A tryptophan lies on a strand of the target, a CBM39 domain-containing protein from ants (Formicidae). Its broad indole ring shares the site with histidines, aspartates and a loop that offers both a leucine side chain and backbone groups able to form hydrogen bonds. The partner is a 66-residue minibinder.

Target sequence: MMERRLFTKSFLLAIFLLNIHEFCVAYTPPAATVEPLHPAGLRMSIPDERGITLVAYHIKINEDFDGLEAGHIAKDILNARNGRWTYQDGHTHLKRGDTIYYWIHADYQGGGYNLINQSYRVGDF

Starting binder: MITIYDNNTGEHVETIPDDELRFSGRTVEFDVDGETVIARLSDDVRLILFVTPSGRKYAARYRPEQ

This is the structural model for those sequences.
């Protein structure tokens, strides 16, 4: 009687520990592909991966972030297109020497993950 | 739900399910790290910045569960 209850508790604990382990899988969004556009605009994207359900871009031009603030440009992307999660506008003005600071949030497999402290220096078009 | 991140590292701190959230208009009340917090939701971005009564700074994202 007592041995059967100990076996059952150990089995349930093992199943519980296995489930906790699977939820601890780490993910970090990759650095974005950053594409200044001519004559104006900005495109920023990361590759799609199975399990991504949202990507959010947070962008500042020539000013670094103070923590996880929203930035000068903030946009949630709800659908991948052509295998990528893409922010694009036609109005952001960029010139050689500008620095684009950004951080990215992704919803991945029910968790939220952040890539912080990213930058991109604008070169020649 | 609300997913909470350390403001400096971006690392996950805690996830708060919808049934533990208390909404009043555009404000939401919840418990984090033993403290009760009241925060304001943004209109255009699901990002919330807040400071606990003890002075700790966090960033959080609200995602409505459907």
């Amino acid at each position: 009687m007592m041995e059967r209850r100990l076996f059952t508790k150990s089995f349930l604990l093992a199943i519980f520990l296995l489930n906790i382990h699977e939820f601890c899988v780490a993910y970090t969004p990759p650095a974005a592909t950053v594409e200044p556009l001519h004559p104006a605009g900005l495109r920023m994207s990361i590759p799609d991966e199975r399990g991504i359900t949202l990507v959010a871009y947070h962008i500042k031009i020539n000013e670094d972030f103070d923590g996880l603030e929203a930035g000068h440009i903030a946009k949630d992307i709800l659908n991948a297109r052509n295998g990528r999660w893409t922010y694009q506008d036609g109005h952001t003005h960029l010139k050689r020497g500008d620095t684009i600071y950004y951080w990215i949030h992704a919803d991945y497999q029910g968790g939220g993950y952040n890539l912080i402290n990213q930058s991109y220096r604008v070169g020649d078009f | 739900m609300i997913t909470i991140y350390d403001n400096n590292t971006g690392e996950h701190v805690e996830t708060i399910p919808d049934d533990e959230l208390r909404f009043s208009g555009r404000t939401v009340e919840f418990d984090v790290d033993g403290e009760t917090v009241i925060a304001r939701l943004s209109d255009d971005v699901r990002l919330i910045l807040f400071v606990t009564p003890s002075g700790r700074k966090y960033a959080a994202r609200y995602r409505p569960e459907q």

All structures here are computer models, and every effect on binding is predicted from them rather than measured.

At the start, binder Leu47 rests against the tryptophan, target Trp103, and against Ala70. Binder Asn7, Leu49 and Ala59 meet the target loop at Leu68 and Glu69. Binder Tyr5 lies against target His105, while binder Arg61 and Arg63 form salt bridges with target Asp76 and Asp107, respectively. Each candidate is made from the best design so far.

## Candidate 1: positions 49 and 59

On this prediction, changing Leu49 to Gly and Ala59 to Leu would make binding weaker. Beforehand, binder Leu49 touches target Glu69 and binder Ala59 touches target Leu68; afterwards, the binder cannot be placed reliably. Glycine may loosen its strand, or leucine may crowd the target loop, but the effects cannot be separated. The starting design stays.

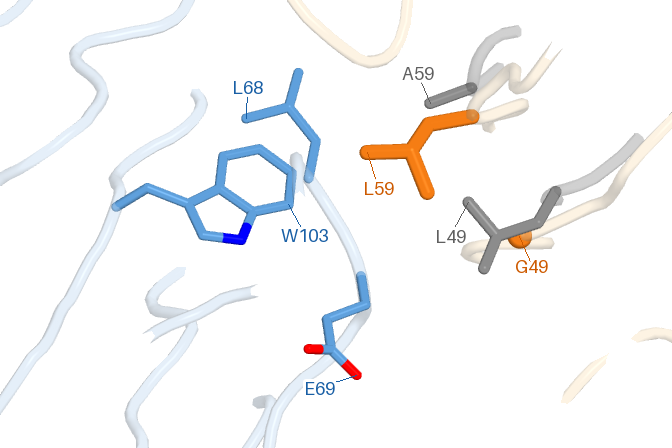
Ala59 to Leu and Leu49 to Gly, with old side chains in gray, new ones in orange, and target Leu68, Glu69 and Trp103 in blue. Dashes in these pictures mark polar contacts in a single prediction; the text goes by what most predictions agree on, which may be fewer bonds.

## Candidate 2: positions 49 and 61

Relative to the starting design, the candidate with Leu49 to Ala and Arg61 to Tyr is predicted to bind better. Binder Ala49 gives up target Glu69 and finds no consistent partner. Binder Tyr61 loses arginine's salt bridge to target Asp76, but still hydrogen-bonds to His58 and lies against His105, and it adds contact with Ala56 and Trp103.

An aromatic ring tipped with a hydroxyl plausibly suits this mix of nonpolar surface and histidines, though this candidate alone cannot assign the credit. Both changes are carried forward.

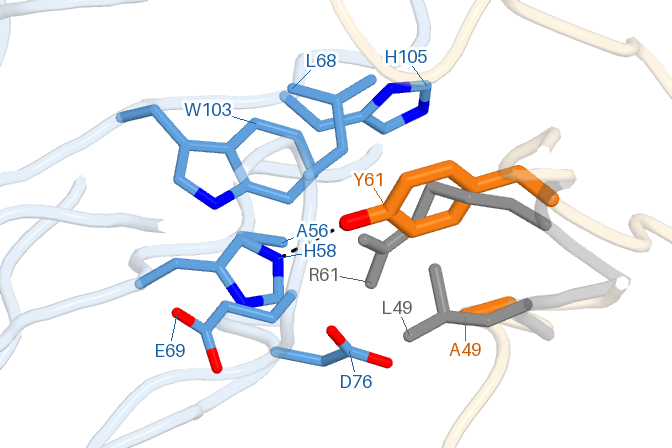
Arg61 to Tyr and Leu49 to Ala, with target Ala56, His58, Glu69, Asp76, Trp103 and His105.

## Candidate 3: position 49

According to the prediction, Ala49 to Asn makes the binder far better at holding the target. Where alanine has no lasting contact, asparagine forms a hydrogen bond to the backbone of target Leu68. Its short amide appears to have the reach and polarity needed to fasten this binder strand to the target loop. Asn49 joins the best design so far.

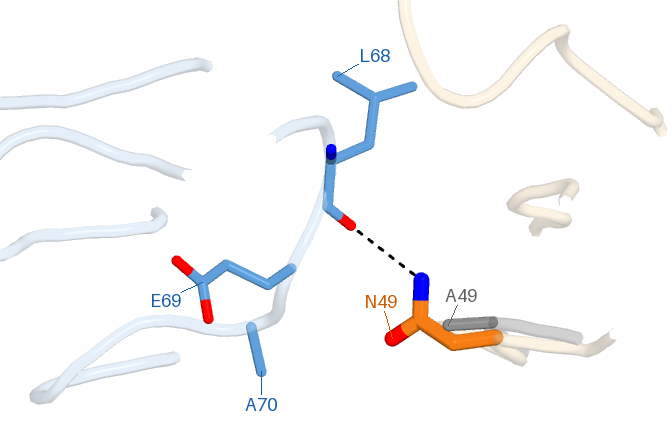
Ala49 to Asn beside target Leu68, Glu69 and Ala70.

## Candidate 4: positions 6 and 47

Changing Asp6 to Thr and Leu47 to Gly would, on this prediction, make binding much weaker. Binder Asp6 only grazes target Leu68, whereas binder Leu47 nestles among target His58, Ala70 and Trp103. The altered binder has no dependable placement. Removing leucine's nonpolar bulk seems the likelier cause, but neither change is tested alone, and neither is kept.

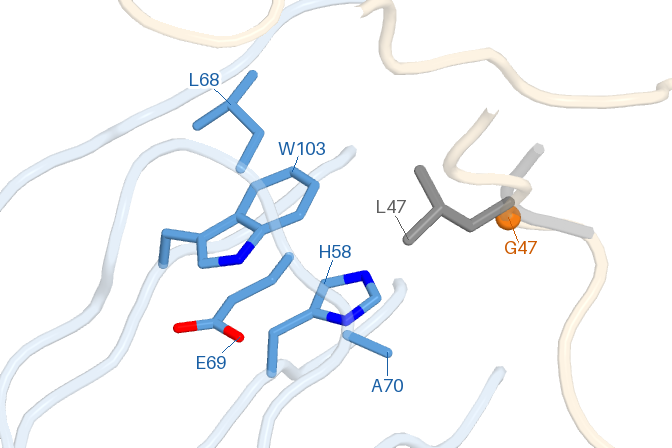
Leu47 to Gly, with target His58, Ala70 and Trp103.

## Candidate 5: position 61

Relative to the best design so far, the candidate returning Tyr61 to Arg is expected to bind worse. Arginine regains the salt bridge with target Asp76 and retains His58 and His105, but leaves Ala56 and Trp103. Elsewhere, the backbone-to-backbone hydrogen bond between binder Asn7 and target Leu68 disappears. This reversal isolates position 61 and suggests that the ring's fit is worth more than the charge pair. Tyr61 stays.

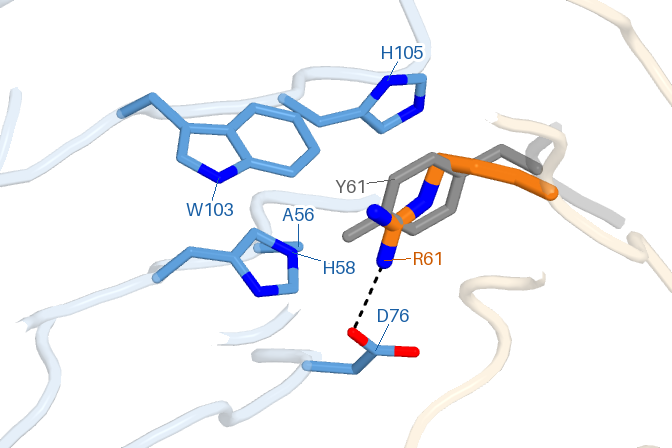
Tyr61 to Arg among target Ala56, His58, Asp76, Trp103 and His105.

## Candidate 6: position 7

According to the prediction, Asn7 to Lys makes the binder worse at holding the target. Asparagine sits against target Gly67 and bonds to the backbone of Leu68 through both its side chain and its main chain. Lysine keeps the main-chain bond and turns to target Asp66, forming a salt bridge and a hydrogen bond to its backbone. A flexible charged chain apparently does not make up for the compact amide's fit, and Asn7 is retained.

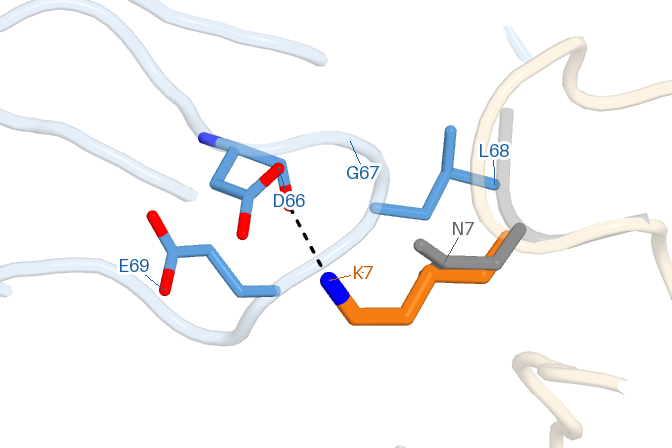
Asn7 to Lys along target Asp66, Gly67, Leu68 and Glu69.

## Candidate 7: position 61

On this prediction, Tyr61 to Val would make binding much weaker. Tyrosine spans target Ala56, Trp103 and His105 while bonding to His58; with valine, the model finds no trustworthy arrangement. Valine is short and has no polar tip, so nonpolar character alone seems insufficient here. The change is dropped.

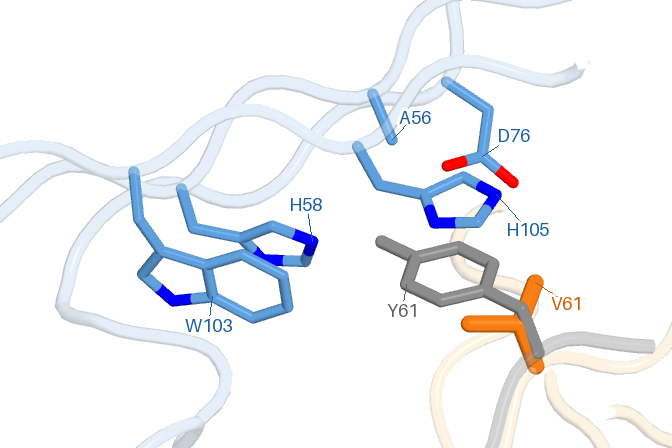
Tyr61 to Val, with target Ala56, His58, Trp103 and His105.

## Candidate 8: position 45

Relative to the best design so far, the candidate with Val45 to Ser is predicted to bind about the same. Valine, in a binder loop, lies along target Ala74, Lys75 and Asp76, while serine only brushes target His58, Ala74 and Asp76. The closer contact apparently contributes little, a reminder that a residue can touch the target without carrying the interface. Val45 remains.

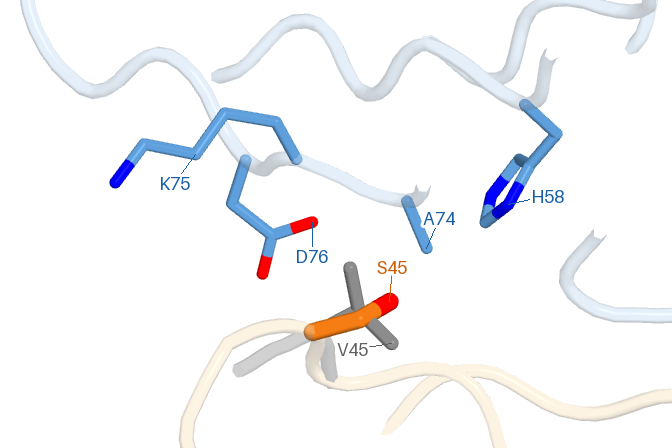
Val45 to Ser near target His58, Ala74, Lys75 and Asp76.

## Candidate 9: position 61

According to the prediction, Tyr61 to Gln makes the binder far worse at holding the target. Glutamine could in principle replace the hydrogen bond to target His58, but it has no ring to lay against Ala56, Trp103 and His105. That explanation is an inference, since the modelled complex is too uncertain to show new contacts. Tyrosine is kept.

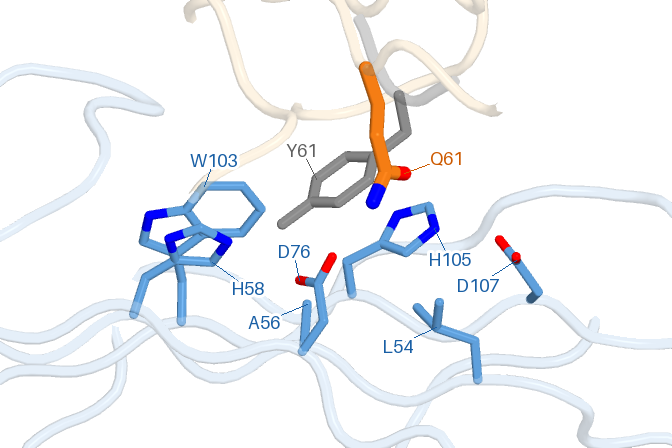
Tyr61 to Gln, with target Ala56, His58, Trp103 and His105.

## Candidate 10: positions 45 and 47

Changing Val45 to Lys and Leu47 to Arg would, on this prediction, make binding much weaker. Binder Lys45 lets go of the target stretch from Ala74 to Asp76. Binder Arg47 abandons target His58, Ala70 and Trp103 for contact with Ala74 and a salt bridge to Asp76.

The effects spread. Binder Asp44 comes near the like charge of target Asp76, and binder Arg46 now leans on that aspartate but loses its backbone hydrogen bond to it. Binder Tyr5 also loses its bond to target Gly112. The new salt bridge seems poor compensation, and both changes are discarded.

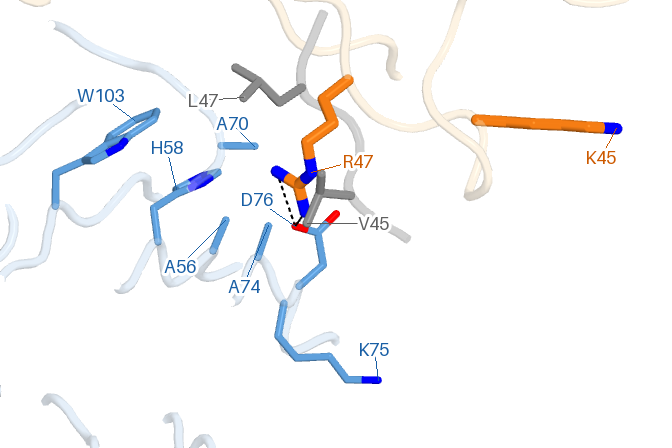
Leu47 to Arg and Val45 to Lys, with target His58, Ala70, Ala74, Lys75, Asp76 and Trp103.

## Candidate 11: position 5

Relative to the best design so far, the candidate with Tyr5 to Lys is expected to bind far worse. Both residues hydrogen-bond to the backbone of target Gly112, but only tyrosine also fits closely against His105 and Gly112. Because the bond survives, the loss points to the flat aromatic surface as the valuable feature. Tyr5 stays.

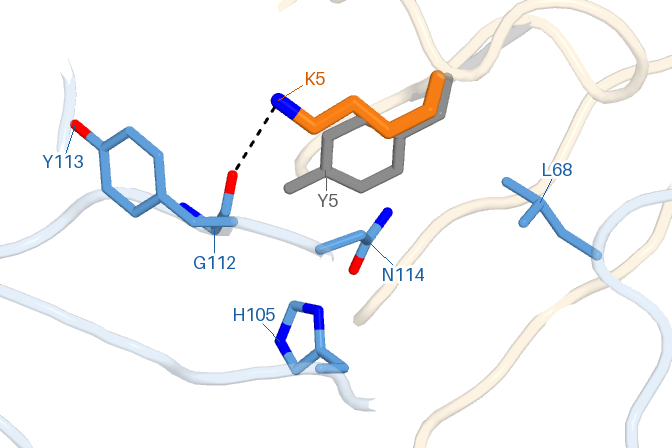
Tyr5 to Lys beside target His105, Gly112 and Asn114.

## Candidate 12: position 47

According to the prediction, Leu47 to Arg on its own makes the binder far worse at holding the target. Leucine's seat among target His58, Ala70 and Trp103 gives way to a complex with no well-defined geometry. A long, charged side chain probably suits this largely nonpolar patch badly, and the large loss needs no accompanying change at binder position 45. Leucine remains.

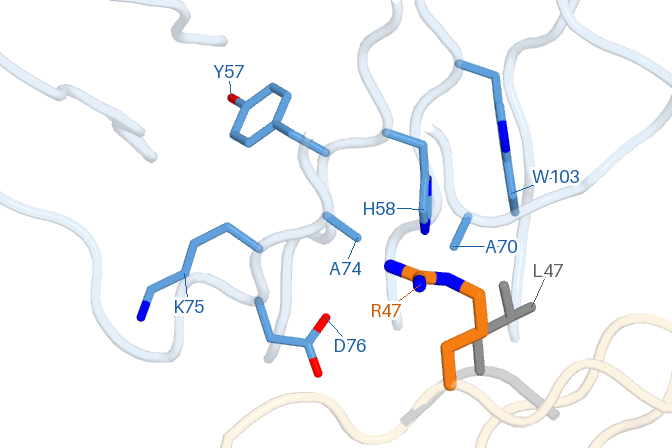
Leu47 to Arg, with target His58, Ala70, Asp76 and Trp103.

## Candidate 13: position 61

On this prediction, Tyr61 to Thr would make binding much weaker. Threonine only skims target His105 and loses Ala56, Trp103 and the hydrogen bond to His58. Hydrogen bonds from binder Tyr5 to target Gly112 and from the backbone of binder Arg46 to target Asp76 also vanish. A hydroxyl so near the main chain presumably cannot reach where tyrosine's does. The change is not kept.

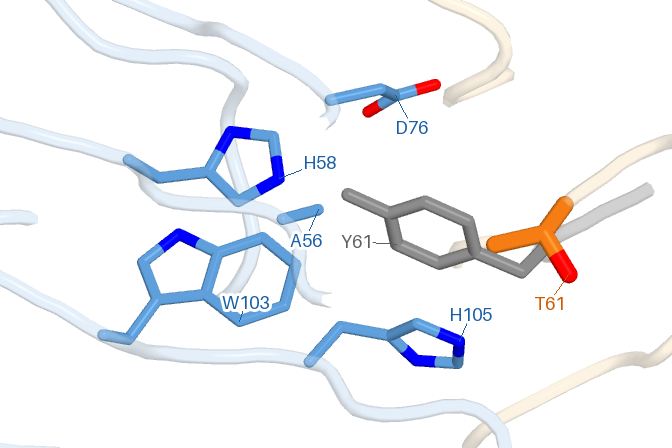
Tyr61 to Thr, with target Ala56, His58, Asp76, Trp103 and His105.

## Candidate 14: positions 5 and 61

Relative to the best design so far, the candidate with Tyr5 to Ser and Tyr61 to Asp is predicted to bind far worse. The pair removes both binder rings that meet target His105, and no reliable complex emerges. The new aspartate might also be repelled by target Asp76, though each change's share is unknown. Both tyrosines stay.

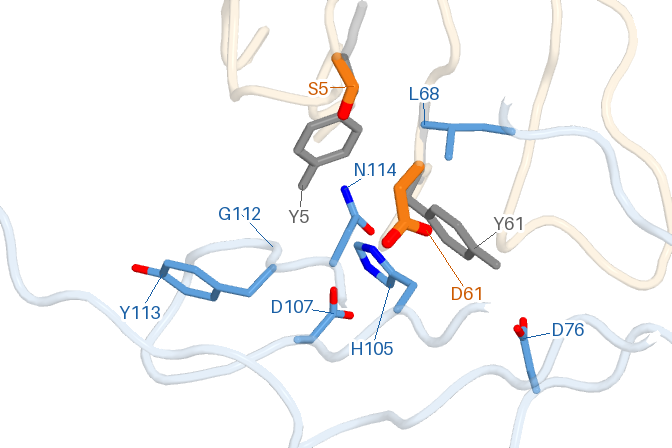
Tyr61 to Asp and Tyr5 to Ser, laid onto the earlier design's pose, with target Asp76, His105, Asp107 and Gly112.

## Candidate 15: position 59

According to the prediction, Ala59 to Tyr makes the binder far worse at holding the target. Tyrosine keeps alanine's contact with target Leu68, reaches Trp103 and hydrogen-bonds to Asn114, but the binder shifts. Binder Arg46 and Arg63 gain contact with target Asp76 and Leu54, respectively, while binder Asn7 loses its hydrogen bonds to target Leu68 and Arg46 loses its backbone bond to Asp76. The extra bulk seems to gain contacts at the expense of the overall fit. Ala59 is retained.

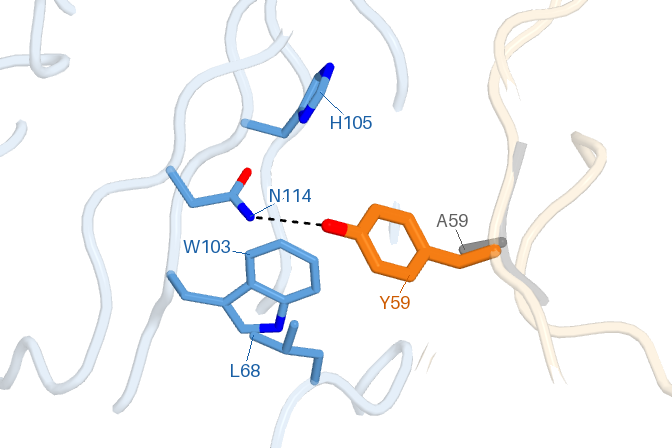
Ala59 to Tyr, with the old binder laid onto the new pose, beside target Leu68, Trp103, His105 and Asn114.

## Candidate 16: position 61

On this prediction, Tyr61 to His would make binding much weaker. The new histidine touches and hydrogen-bonds to target His105, but lacks tyrosine's contacts with Ala56, His58 and Trp103. Being aromatic is apparently not enough when the ring is smaller, more polar and shorter in reach. The change is set aside.

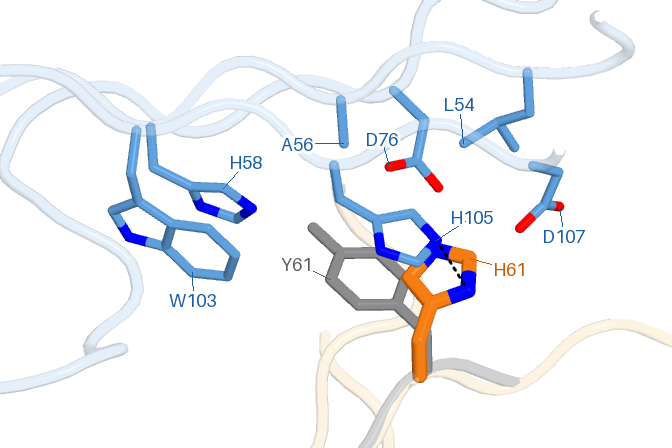
Tyr61 to His among target Ala56, His58, Trp103 and His105.

## Candidate 17: positions 7 and 47

Relative to the best design so far, the candidate with Asn7 to Val and Leu47 to Arg is expected to bind far worse. Valine lacks the amide that bonds to the backbone of target Leu68, and arginine replaces the leucine beside target Trp103. The resulting placement is too uncertain to interpret. Since Leu47 to Arg alone brings a large loss, little can be concluded about valine. Neither change is adopted.

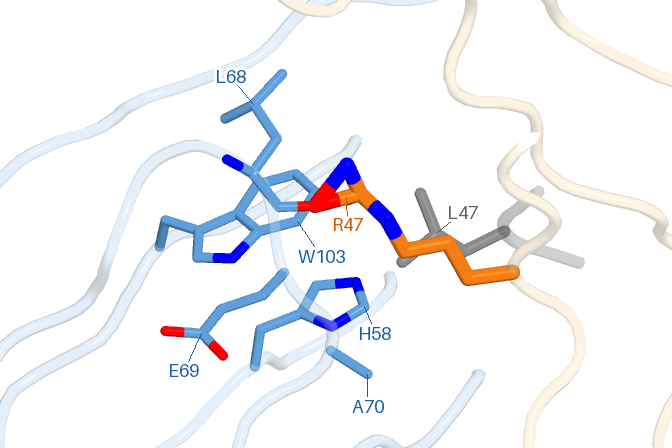
Leu47 to Arg, with target His58, Leu68, Ala70 and Trp103.

## Candidate 18: position 59

According to the prediction, Ala59 to Phe makes the binder far worse at holding the target. Alanine fits against target Leu68, whereas phenylalanine leaves the binder without a convincing position. Together with the results for tyrosine and, less directly, leucine, this suggests room for only a small side chain. Alanine stays.

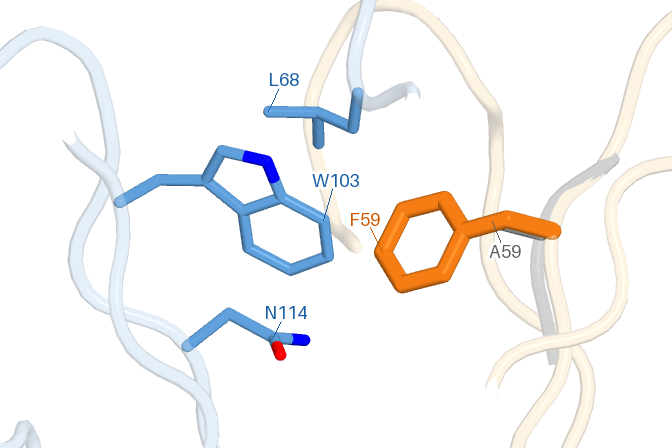
Ala59 to Phe near target Leu68, Trp103 and Asn114.

## Candidate 19: position 10

On this prediction, Gly10 to Ala would make binding stronger. Glycine, in a binder loop, makes only glancing contact with target Leu68 and Asn114. Alanine settles against target Leu68 and Ile116, its methyl group probably filling a small nonpolar gap. The change is carried forward.

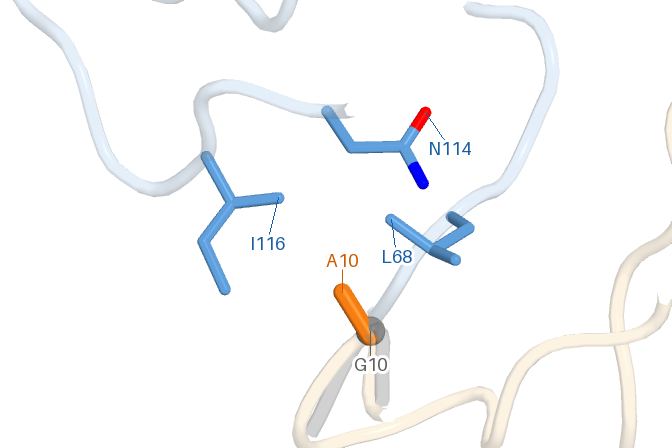
Gly10 to Ala beside target Leu68, Asn114 and Ile116.

## What the target wants

Candidate 19 is the best design overall. It differs from the start by Gly10 to Ala, Leu49 to Asn and Arg61 to Tyr, and is predicted to bind far better, through a confidently modelled interface.

Final binder: MITIYDNNTAEHVETIPDDELRFSGRTVEFDVDGETVIARLSDDVRLINFVTPSGRKYAAYYRPEQ

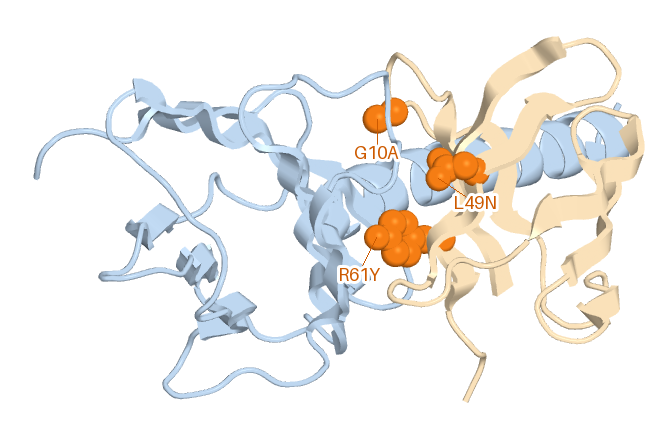
The whole final complex, with the target in pale blue, the binder in pale orange and side chains that differ from the start as orange spheres.

The predictions favor aromatic and nonpolar cover for target His58, Trp103 and His105. At binder position 61, tyrosine combines a broad ring with a far-reaching hydrogen bond; arginine replaces it only in part, and the shorter residues tried fare much worse. Binder Leu47 and Tyr5 complete this cover.

Around target Leu68, the predictions favor compact side chains: asparagines at binder positions 7 and 49 to bond with the backbone, and alanines at 10 and 59 to fit against the leucine. Binder position 45 tolerates serine as well as valine. In the final model, binder Arg46 and Lys57 form salt bridges with target Asp76 and Asp66, and binder Arg63 meets target Asp107 and Gly110, but no candidate changes these positions.

On the computed evidence, a designer should avoid bulk at binder position 59, arginine at 47, the loss of either interface tyrosine, and trading a close-fitting neutral side chain for a salt bridge.